The site on this CoA-binding protein from the Terrabacteria group posed a problem of mixed chemistry. Aromatic and aliphatic side chains lay beside acidic groups and exposed backbone, so a binder had to cover greasy surface while leaving nearby polar atoms with a partner or with access to water. The binder was a nanobody, altered in rounds, each made on the best design so far, called the baseline. Every structure and outcome described here was predicted by computation, and none was measured.

Target sequence: MANAIAVIGASSNPRKYGNIALKAWRETPWTVYAVNPREDEIEGTPAYDSVLDIPGEVDFATLYVPPRVGFEVADEVIEKGVGAVYLNPGTESPELRRKLEDAGIEVIEACSIIASRQFR

Starting nanobody: EVQLVESGGGLVQAGGSLRLSCAASGSISRIYPMGWYRQAPGKQRVVVASIYRRGITYYSNSVKGRFTISRDNAKNTVYLQMNSLKPEDTAVYYCWLFAEGDVSYWGQGTQVTVSS

Predicted structure:
């Protein structure tokens, strides 16, 4: 089974980190899913309304959403059974980290764009 | 600071097996994905396999199905079981980990040579 990552808060705006991250991970062998309920398509691929709508398993999620949205997204990530979550700089909070960790999800407080380079 | 010590390399005939191990020491409060890269002569260092603390794995396509990565979190040790070895697997194998804060640590490397 191929490794998969969901970019939650993906964007069609090339100046936003959600767009940069989508492109960076697509340069790896990973399957990359875009999640943004406000867009139908991003960079030539479908955008899912929720991580729950993605077919199959998702190993990583990387979050590019405001903190208040992050708590709602966390419930969906937990329900999906995502194995690990990147909390990018500016998205992290102790409460969100604890919520994810209590549900058995590995939390990685690091930039997922930099992390993607390890798979190239 | 983190130090990585590899062992288990050597010379083996094609079709054989080797088991690499790497022990990490130093700062233990961080969550660290660990893994292996390799560098063949004249080529770039490339990822072989990695494993996250809760067991998510990644394998490059060239080793999928032949190599198995595992991790003992209590010992901060990562292992690479290499089966069905081919001459193309000949390389220096480097233990690696990625720390929060975007820092990578590397071992000194161990030579694996697969003869036909």
């Amino acid at each position: 089974m191929a490794n998969a990552i969901a970019v939650i808060g993906a964007s069609s705006n090339p100046r936003k980190y959600g767009n940069i991250a989508l492109k960076a991970w697509r340069e790896t062998p990973w399957t990359v899913y875009a999640v943004n309920p406000r867009e139908d398509e991003i960079e030539g691929t479908p955008a899912y309304d929720s991580v729950l709508d993605i077919p199959g398993e998702v190993d990583f999620a990387t979050l590019y959403v405001p903190p208040r949205v992050g708590f709602e997204v966390a419930d969906e990530v937990i329900e999906k059974g995502v194995g690990a979550v990147y909390l990018n700089p500016g998205t992290e909070s102790p409460e969100l980290r604890r919520k994810l960790e209590d549900a058995g999800i590995e939390v990685i407080e690091a930039c997922s764009i930099i992390a993607s380079r390890q798979f190239r | 600071e983190v130090q990585l010590v590899e062992s288990g390399g050597g010379l083996v005939q094609a079709g054989g097996s080797l088991r690499l191990s790497c022990a990490a020491s130093g700062s233990i409060s961080r969550i660290y994905p660990m893994g292996w890269y390799r560098q063949a002569p004249g080529k770039q260092r490339v990822v072989v396999a990695s494993i996250y603390r809760r067991g998510i794995t990644y394998y490059s396509n060239s080793v999928k199905g032949r190599f198995t990565i595992s991790r003992d979190n209590a010992k901060n040790t990562v292992y690479l079981q290499m089966n069905s070895l081919k001459p193309e697997d000949t390389a220096v194998y480097y233990c690696w980990l990625f720390a929060e804060g975007d820092v990578s640590y590397w071992g000194q490397g161990t030579q694996v040579t697969v003869s036909s």

Residues are numbered sequentially along each chain, with no antibody numbering scheme, and all changes were made in the binder. In the starting model, CDR2 stretched across the target from Trp30 and Phe119, past Phe60, to Glu106. CDR3 lay along target residues 109 to 118, and the binder's framework residue Tyr37 hydrogen bonded to the backbone of target Gln118.

The first round made the change Tyr52Phe in CDR2, and predicted affinity rose. The tyrosine had rested against target Phe60, Glu106 and Ile108 and formed a hydrogen bond with target Tyr86. Phenylalanine gave up that bond and the Glu106 contact, kept the other two, and reached target Phe119. With these nonpolar neighbours, a plain ring may have fitted better than one carrying a hydroxyl, which is costly to take out of water. Phe52 entered the baseline.

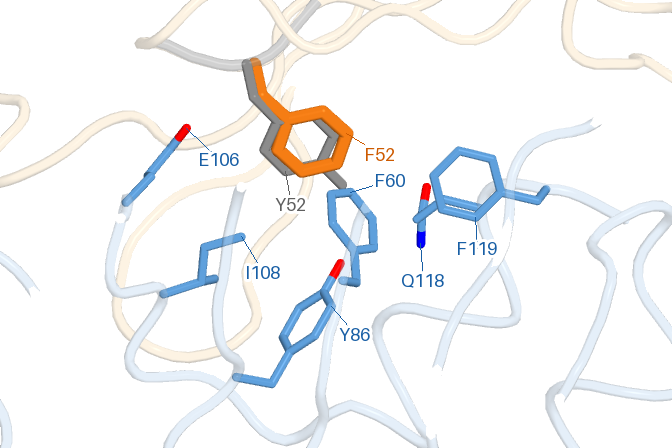
Tyr52Phe is shown near target Phe60, Tyr86, Ile108 and Phe119, with the old side chain gray, the new one orange and the target's residues blue. Throughout, dashed lines are the polar contacts of just the one model drawn; the text counts only contacts that most of the models share.

Round two combined Arg54Leu with Tyr58Phe, and predicted affinity increased greatly. Leu54 lost the arginine's contact and hydrogen bond with target Gly104 but still lay against target Glu106 and bonded to it through the backbone. Phe58 stayed on target Trp30 and Phe119 and exchanged the polar Asn3 for Pro29. Elsewhere, binder Asp102 lost touch with target Ile114. A more uniformly hydrophobic setting for the ring at 58 was a plausible contributor, although the gain could not be assigned to either change alone. Both were carried forward.

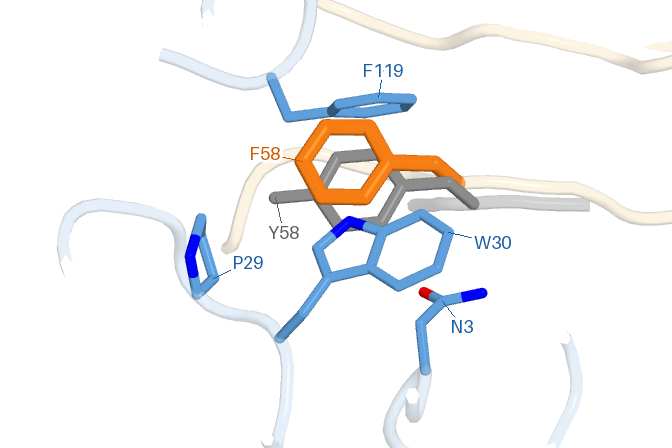
Tyr58Phe is shown with target Asn3, Pro29, Trp30 and Phe119.

Leu54Lys and Phe58Val came together in round three and were predicted to be very damaging. Lysine kept the same contacts with target Glu106 that leucine had made. Valine still touched target Trp30 and Phe119 but no longer reached Pro29, and a new hydrogen bond from binder Lys64 to the backbone of target Met1 evidently did not compensate. Both changes reduced hydrophobic character, so either could have contributed. The baseline stood.

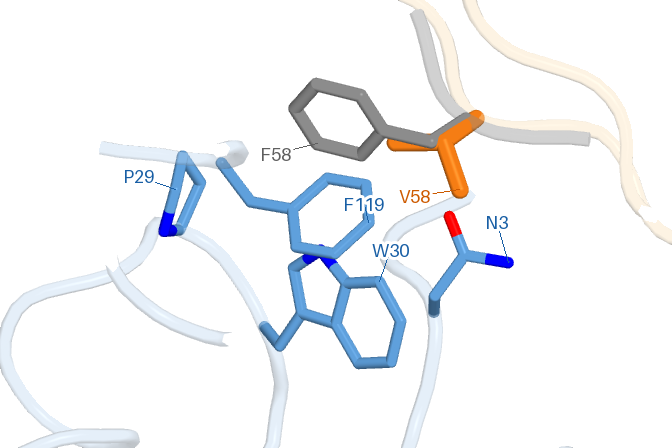
Phe58Val appears beside target Asn3, Pro29, Trp30 and Phe119.

Round four paired Phe52Tyr with Trp96Gln in CDR3, and predicted affinity fell steeply. The restored tyrosine touched target Phe60 and Ile108, but lost Phe119 without recovering its earlier bond to Tyr86. Tryptophan had leaned on target Gln118, which the smaller glutamine only grazed. New contacts appeared with target Ile105, Ile114 and Ala115, yet poorer coverage of Gln118 and Phe119 may have mattered more. The cost of Trp96Gln alone remained unknown, and neither change was kept.

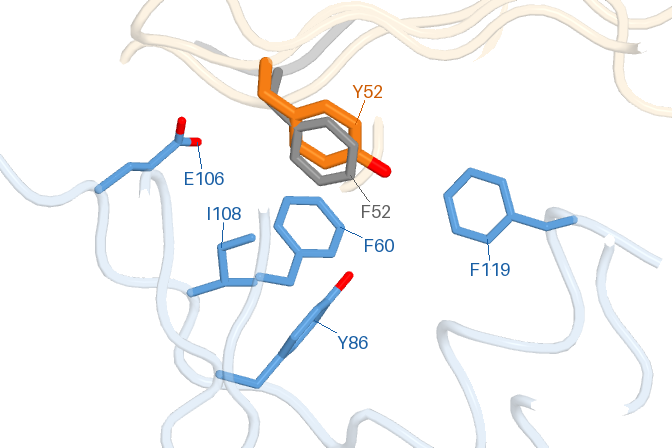
Phe52Tyr is drawn among target Phe60, Tyr86, Glu106, Ile108 and Phe119.

With Arg53Ser in round five, predicted affinity decreased. This CDR2 position bonded to target Glu106 through its backbone, and serine kept that bond while adding another to the same residue. The contacts therefore did not explain the loss. One possibility was that arginine offered a longer-range attraction to this acidic stretch of the target, which a neutral hydroxyl could not replace. Arg53 stayed.

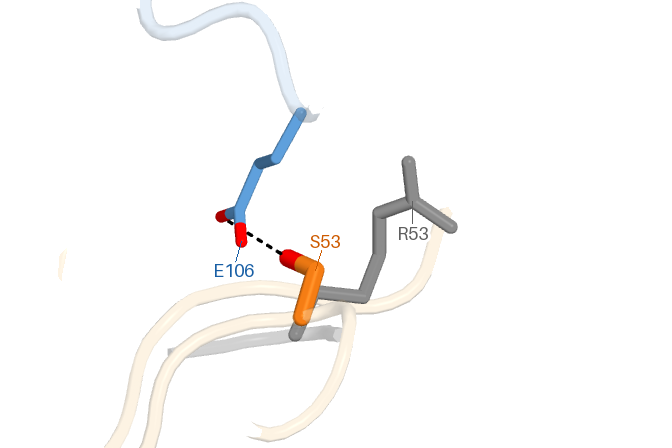
Arg53Ser is shown next to target Glu106.

In round six, Ile56Arg in CDR2 was predicted to be advantageous. Isoleucine had touched target Asp59, Phe60 and Gly83; arginine kept the latter two, and binder Asp102 regained its contact with target Ile114. Arginine can lay its aliphatic stem along a surface while its charged tip stays in water. That charge might have suited the neighbourhood of Asp59, but no salt bridge was modelled, so the reason was uncertain. Arg56 joined the baseline.

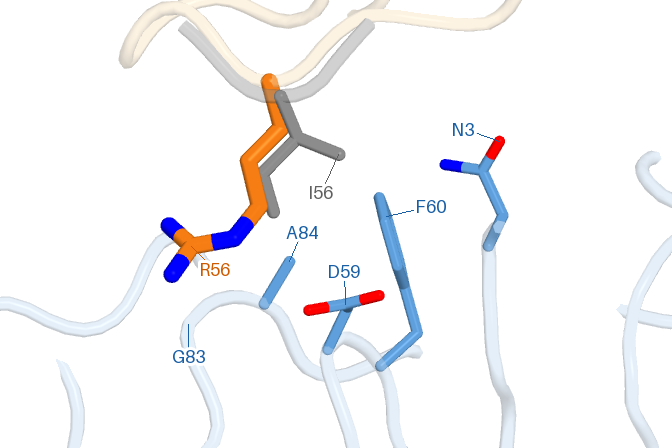
Ile56Arg is shown with target Asn3, Asp59, Phe60, Gly83 and Ala84.

Round seven tried Arg53Ser on this new baseline, and predicted affinity fell sharply. Serine again added a hydrogen bond to target Glu106 alongside the backbone bond, and this time binder Phe52 also touched Glu106. The change had now fared badly in two backgrounds despite making more contacts, which suggested that the arginine's charge, or its influence on the loop, was worth more than the extra bond. The change was set aside.

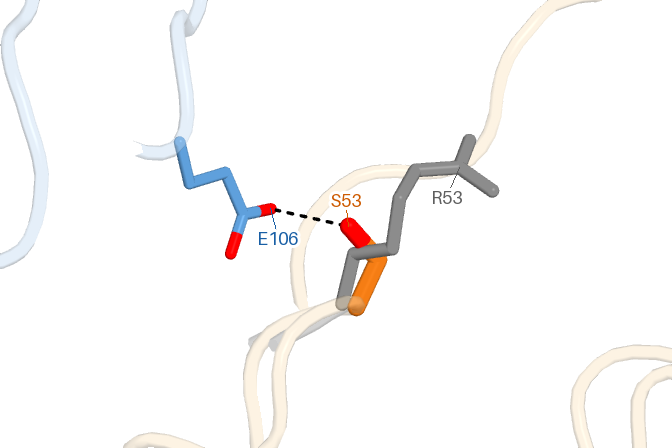
Target Glu106 is drawn with the binder's Arg53Ser change.

Arg56Tyr, in round eight, was predicted to be severely harmful. Arginine had lain against target Phe60 and Gly83, but the tyrosine variant could not be placed reliably on the target, leaving no new contacts to compare. A rigid, neutral ring may have been a poor substitute for a flexible, charged chain, even with an aromatic neighbour available. The baseline kept Arg56.

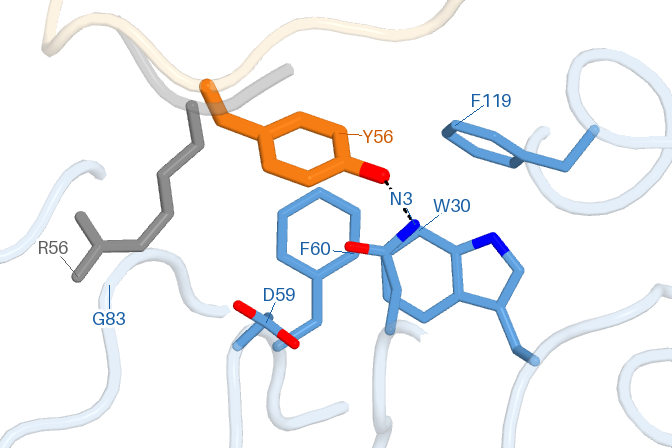
Arg56Tyr is shown with target residues including Asp59, Phe60 and Gly83.

Round nine made Phe58Val alone, and predicted affinity decreased greatly. As in round three, valine held on to target Trp30 and Phe119 and lost Pro29. The neighbouring binder Thr57 also lost its backbone hydrogen bond to target Asn3, while binder Arg56 shifted from target Gly83 to Asp59. Added CDR3 contacts with target Cys111 and Ala115 did not rescue the design. A short, branched side chain probably could not fill the ring's space and may have unsettled the adjoining backbone. Phe58 was retained.

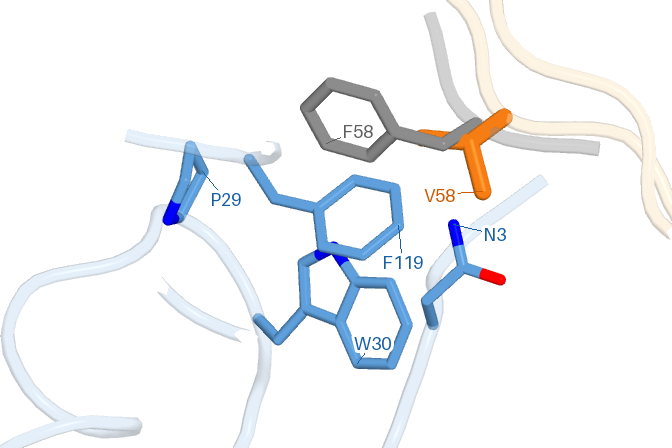
Phe58Val is drawn against target Asn3, Pro29, Trp30 and Phe119.

Leu54Lys was tested by itself in round ten and was predicted to be highly damaging. Leucine had rested on target Glu106, whereas the lysine variant yielded no trustworthy arrangement of the complex. A positive charge near a glutamate was thus no guarantee of benefit, and leucine's compact hydrocarbon may have suited the position better. Each half of round three had now proved costly on its own in the predictions. Leu54 remained.

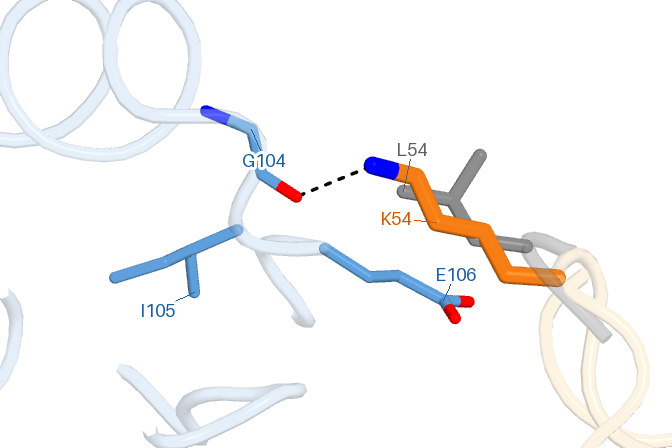
Leu54Lys is shown with target Gly104, Ile105 and Glu106.

Round eleven introduced Arg56Asn, and predicted affinity fell a long way. Asparagine still touched target Phe60 but lost Gly83, which both isoleucine and arginine had reached. Being short, polar and neutral, it offered neither much hydrocarbon surface nor a positive charge, and either lack might have accounted for the result. The baseline was unchanged.

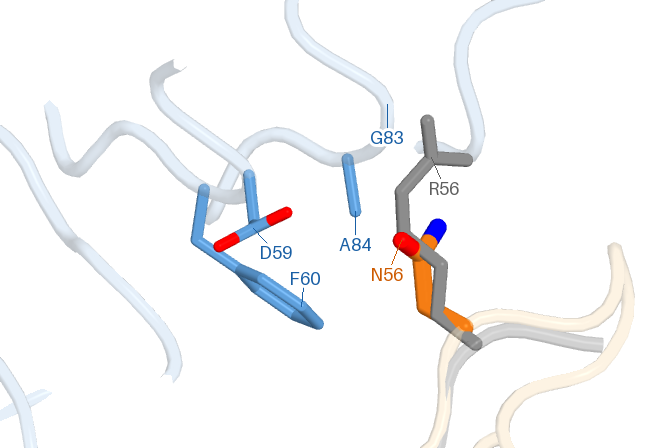
Arg56Asn appears beside target Asp59, Phe60, Gly83 and Ala84.

In round twelve, Phe58Met together with Asp102Glu was predicted to be very harmful. In the baseline, Phe58 covered target Pro29, Trp30 and Phe119, while Asp102 in CDR3 touched target Ala110 and Ile114 and hydrogen bonded to the backbone of Cys111. The variant had no dependable placement. Methionine replaced a flat ring with a flexible chain, and glutamate carried the carboxylate one carbon farther out. Either might have spoiled a close fit, but their effects could not be separated. Both were dropped.

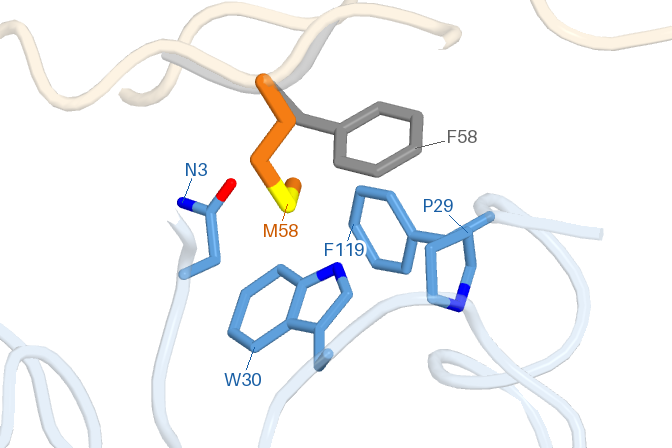
Phe58Met is shown near target Asn3, Pro29, Trp30 and Phe119, with the variant laid onto the earlier design's pose.

Asp102Leu followed in round thirteen, bringing a large decrease in predicted affinity. Again the modelled complex was too uncertain for its contacts to be read. Leucine resembles aspartate in shape, but its side chain cannot accept a hydrogen bond. The bond to the backbone of target Cys111 may therefore have been an anchor that extra hydrophobic surface near Ala110 and Ile114 could not replace. Asp102 was kept.

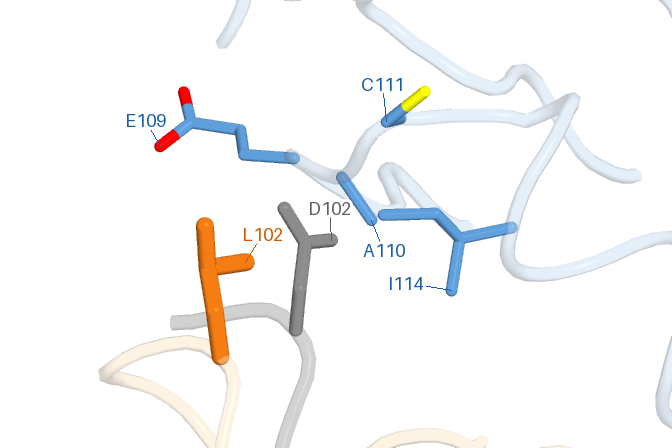
Asp102Leu is shown near target Glu109, Ala110, Cys111 and Ile114, with the variant superimposed on the earlier design's pose.

Round fourteen made Pro33Asn in CDR1, which was predicted to be helpful. Proline had only brushed target Gln118, whereas asparagine formed a hydrogen bond with it. An amide can both donate and accept such bonds, making it a natural partner for a glutamine already flanked by binder Tyr37, Trp96 and Phe98. The new bond was the likeliest explanation, though removing proline's backbone constraint could also have contributed. Asn33 became part of the baseline.

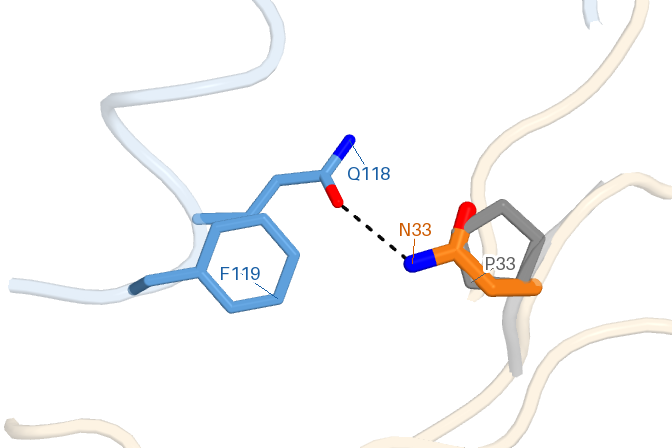
Pro33Asn is drawn with target Gln118 and Phe119.

When round fifteen made Phe98Leu in CDR3, predicted affinity fell. The phenyl ring had pressed against both target Ala110 and Gln118, and leucine scarcely reached either. Since both side chains are hydrophobic, the loss probably reflected the size and flat shape needed to span those residues. Phe98 stayed in place.

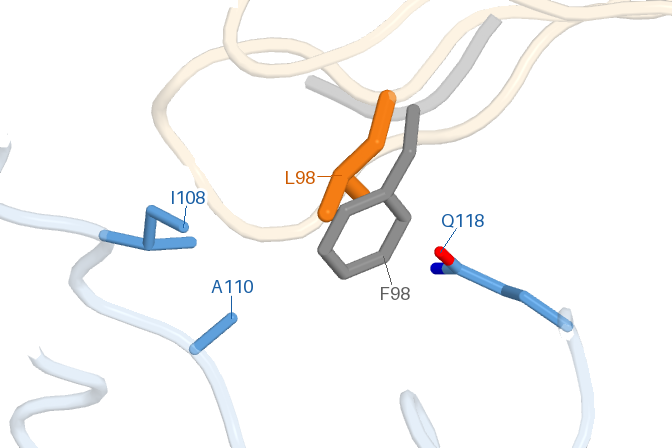
Phe98Leu is shown beside target Ile108, Ala110 and Gln118.

Round sixteen combined Leu54Tyr with Arg56Thr, and predicted affinity decreased. Tyrosine preserved leucine's contacts with target Glu106 and spread onto Gly104 and Ile105, while binder Val47 gained a contact with target Arg120. Threonine, like asparagine before it, kept target Phe60 but lost Gly83. Losing the arginine's reach or charge may have outweighed the added contacts, although the pairing left the effect of Tyr54 itself unresolved. Neither change was adopted.

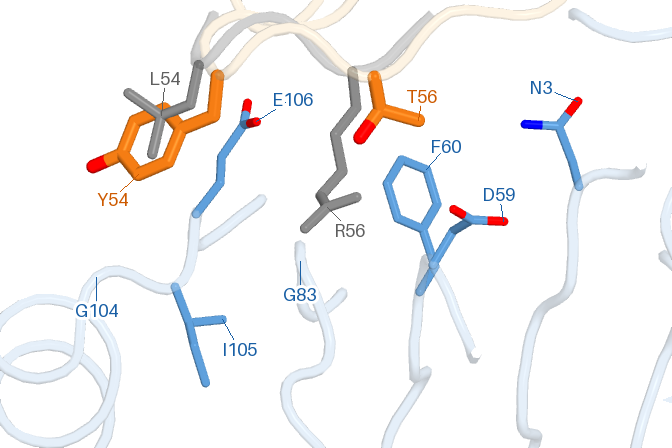
Leu54Tyr and Arg56Thr are shown with target residues including Phe60, Gly83, Gly104, Ile105 and Glu106.

The best design overall was the baseline from round fourteen, carrying Pro33Asn, Tyr52Phe, Arg54Leu, Ile56Arg and Tyr58Phe. Its predicted affinity was far above that of the starting nanobody, and its interface was modelled with confidence.

Final nanobody: EVQLVESGGGLVQAGGSLRLSCAASGSISRIYNMGWYRQAPGKQRVVVASIFRLGRTFYSNSVKGRFTISRDNAKNTVYLQMNSLKPEDTAVYYCWLFAEGDVSYWGQGTQVTVSS

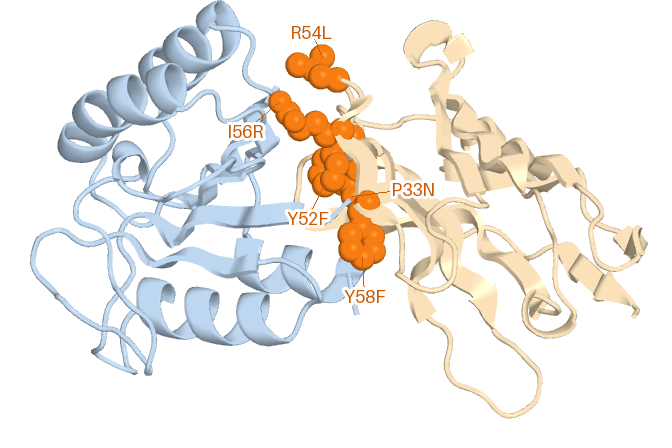
The whole final complex is shown with the target pale blue, the binder pale orange and the side chains that differ from the start as orange spheres.

Taken together, the predictions favored a binder that covered the target's hydrophobic surface with plain aromatic rings from CDR2: Phe52 against target Phe60, Ile108 and Phe119, and Phe58 against target Pro29, Trp30 and Phe119. Beside target Glu106, they favored arginine at binder position 53 and leucine at 54, both bonding through the backbone. At binder position 56, long, flexible, positively charged arginine did best among the side chains tried. Target Gln118 was best served by a hydrogen-bonding amide at binder position 33 and a full ring at 98, alongside binder Tyr37 and Trp96, whose separate contributions were not tested. Aspartate was preferred at binder position 102, where it met the backbone of target Cys111.

The predictions argued against a ring hydroxyl at binder position 52, serine at 53, lysine at 54, tyrosine or a short polar residue at 56, smaller aliphatic side chains at 58 or 98, and leucine at 102. Added contacts or hydrogen bonds did not reliably raise predicted affinity. The favored design kept its rings large enough to cover the nonpolar surface and gave polar partners to target Gln118 and the backbone of Cys111.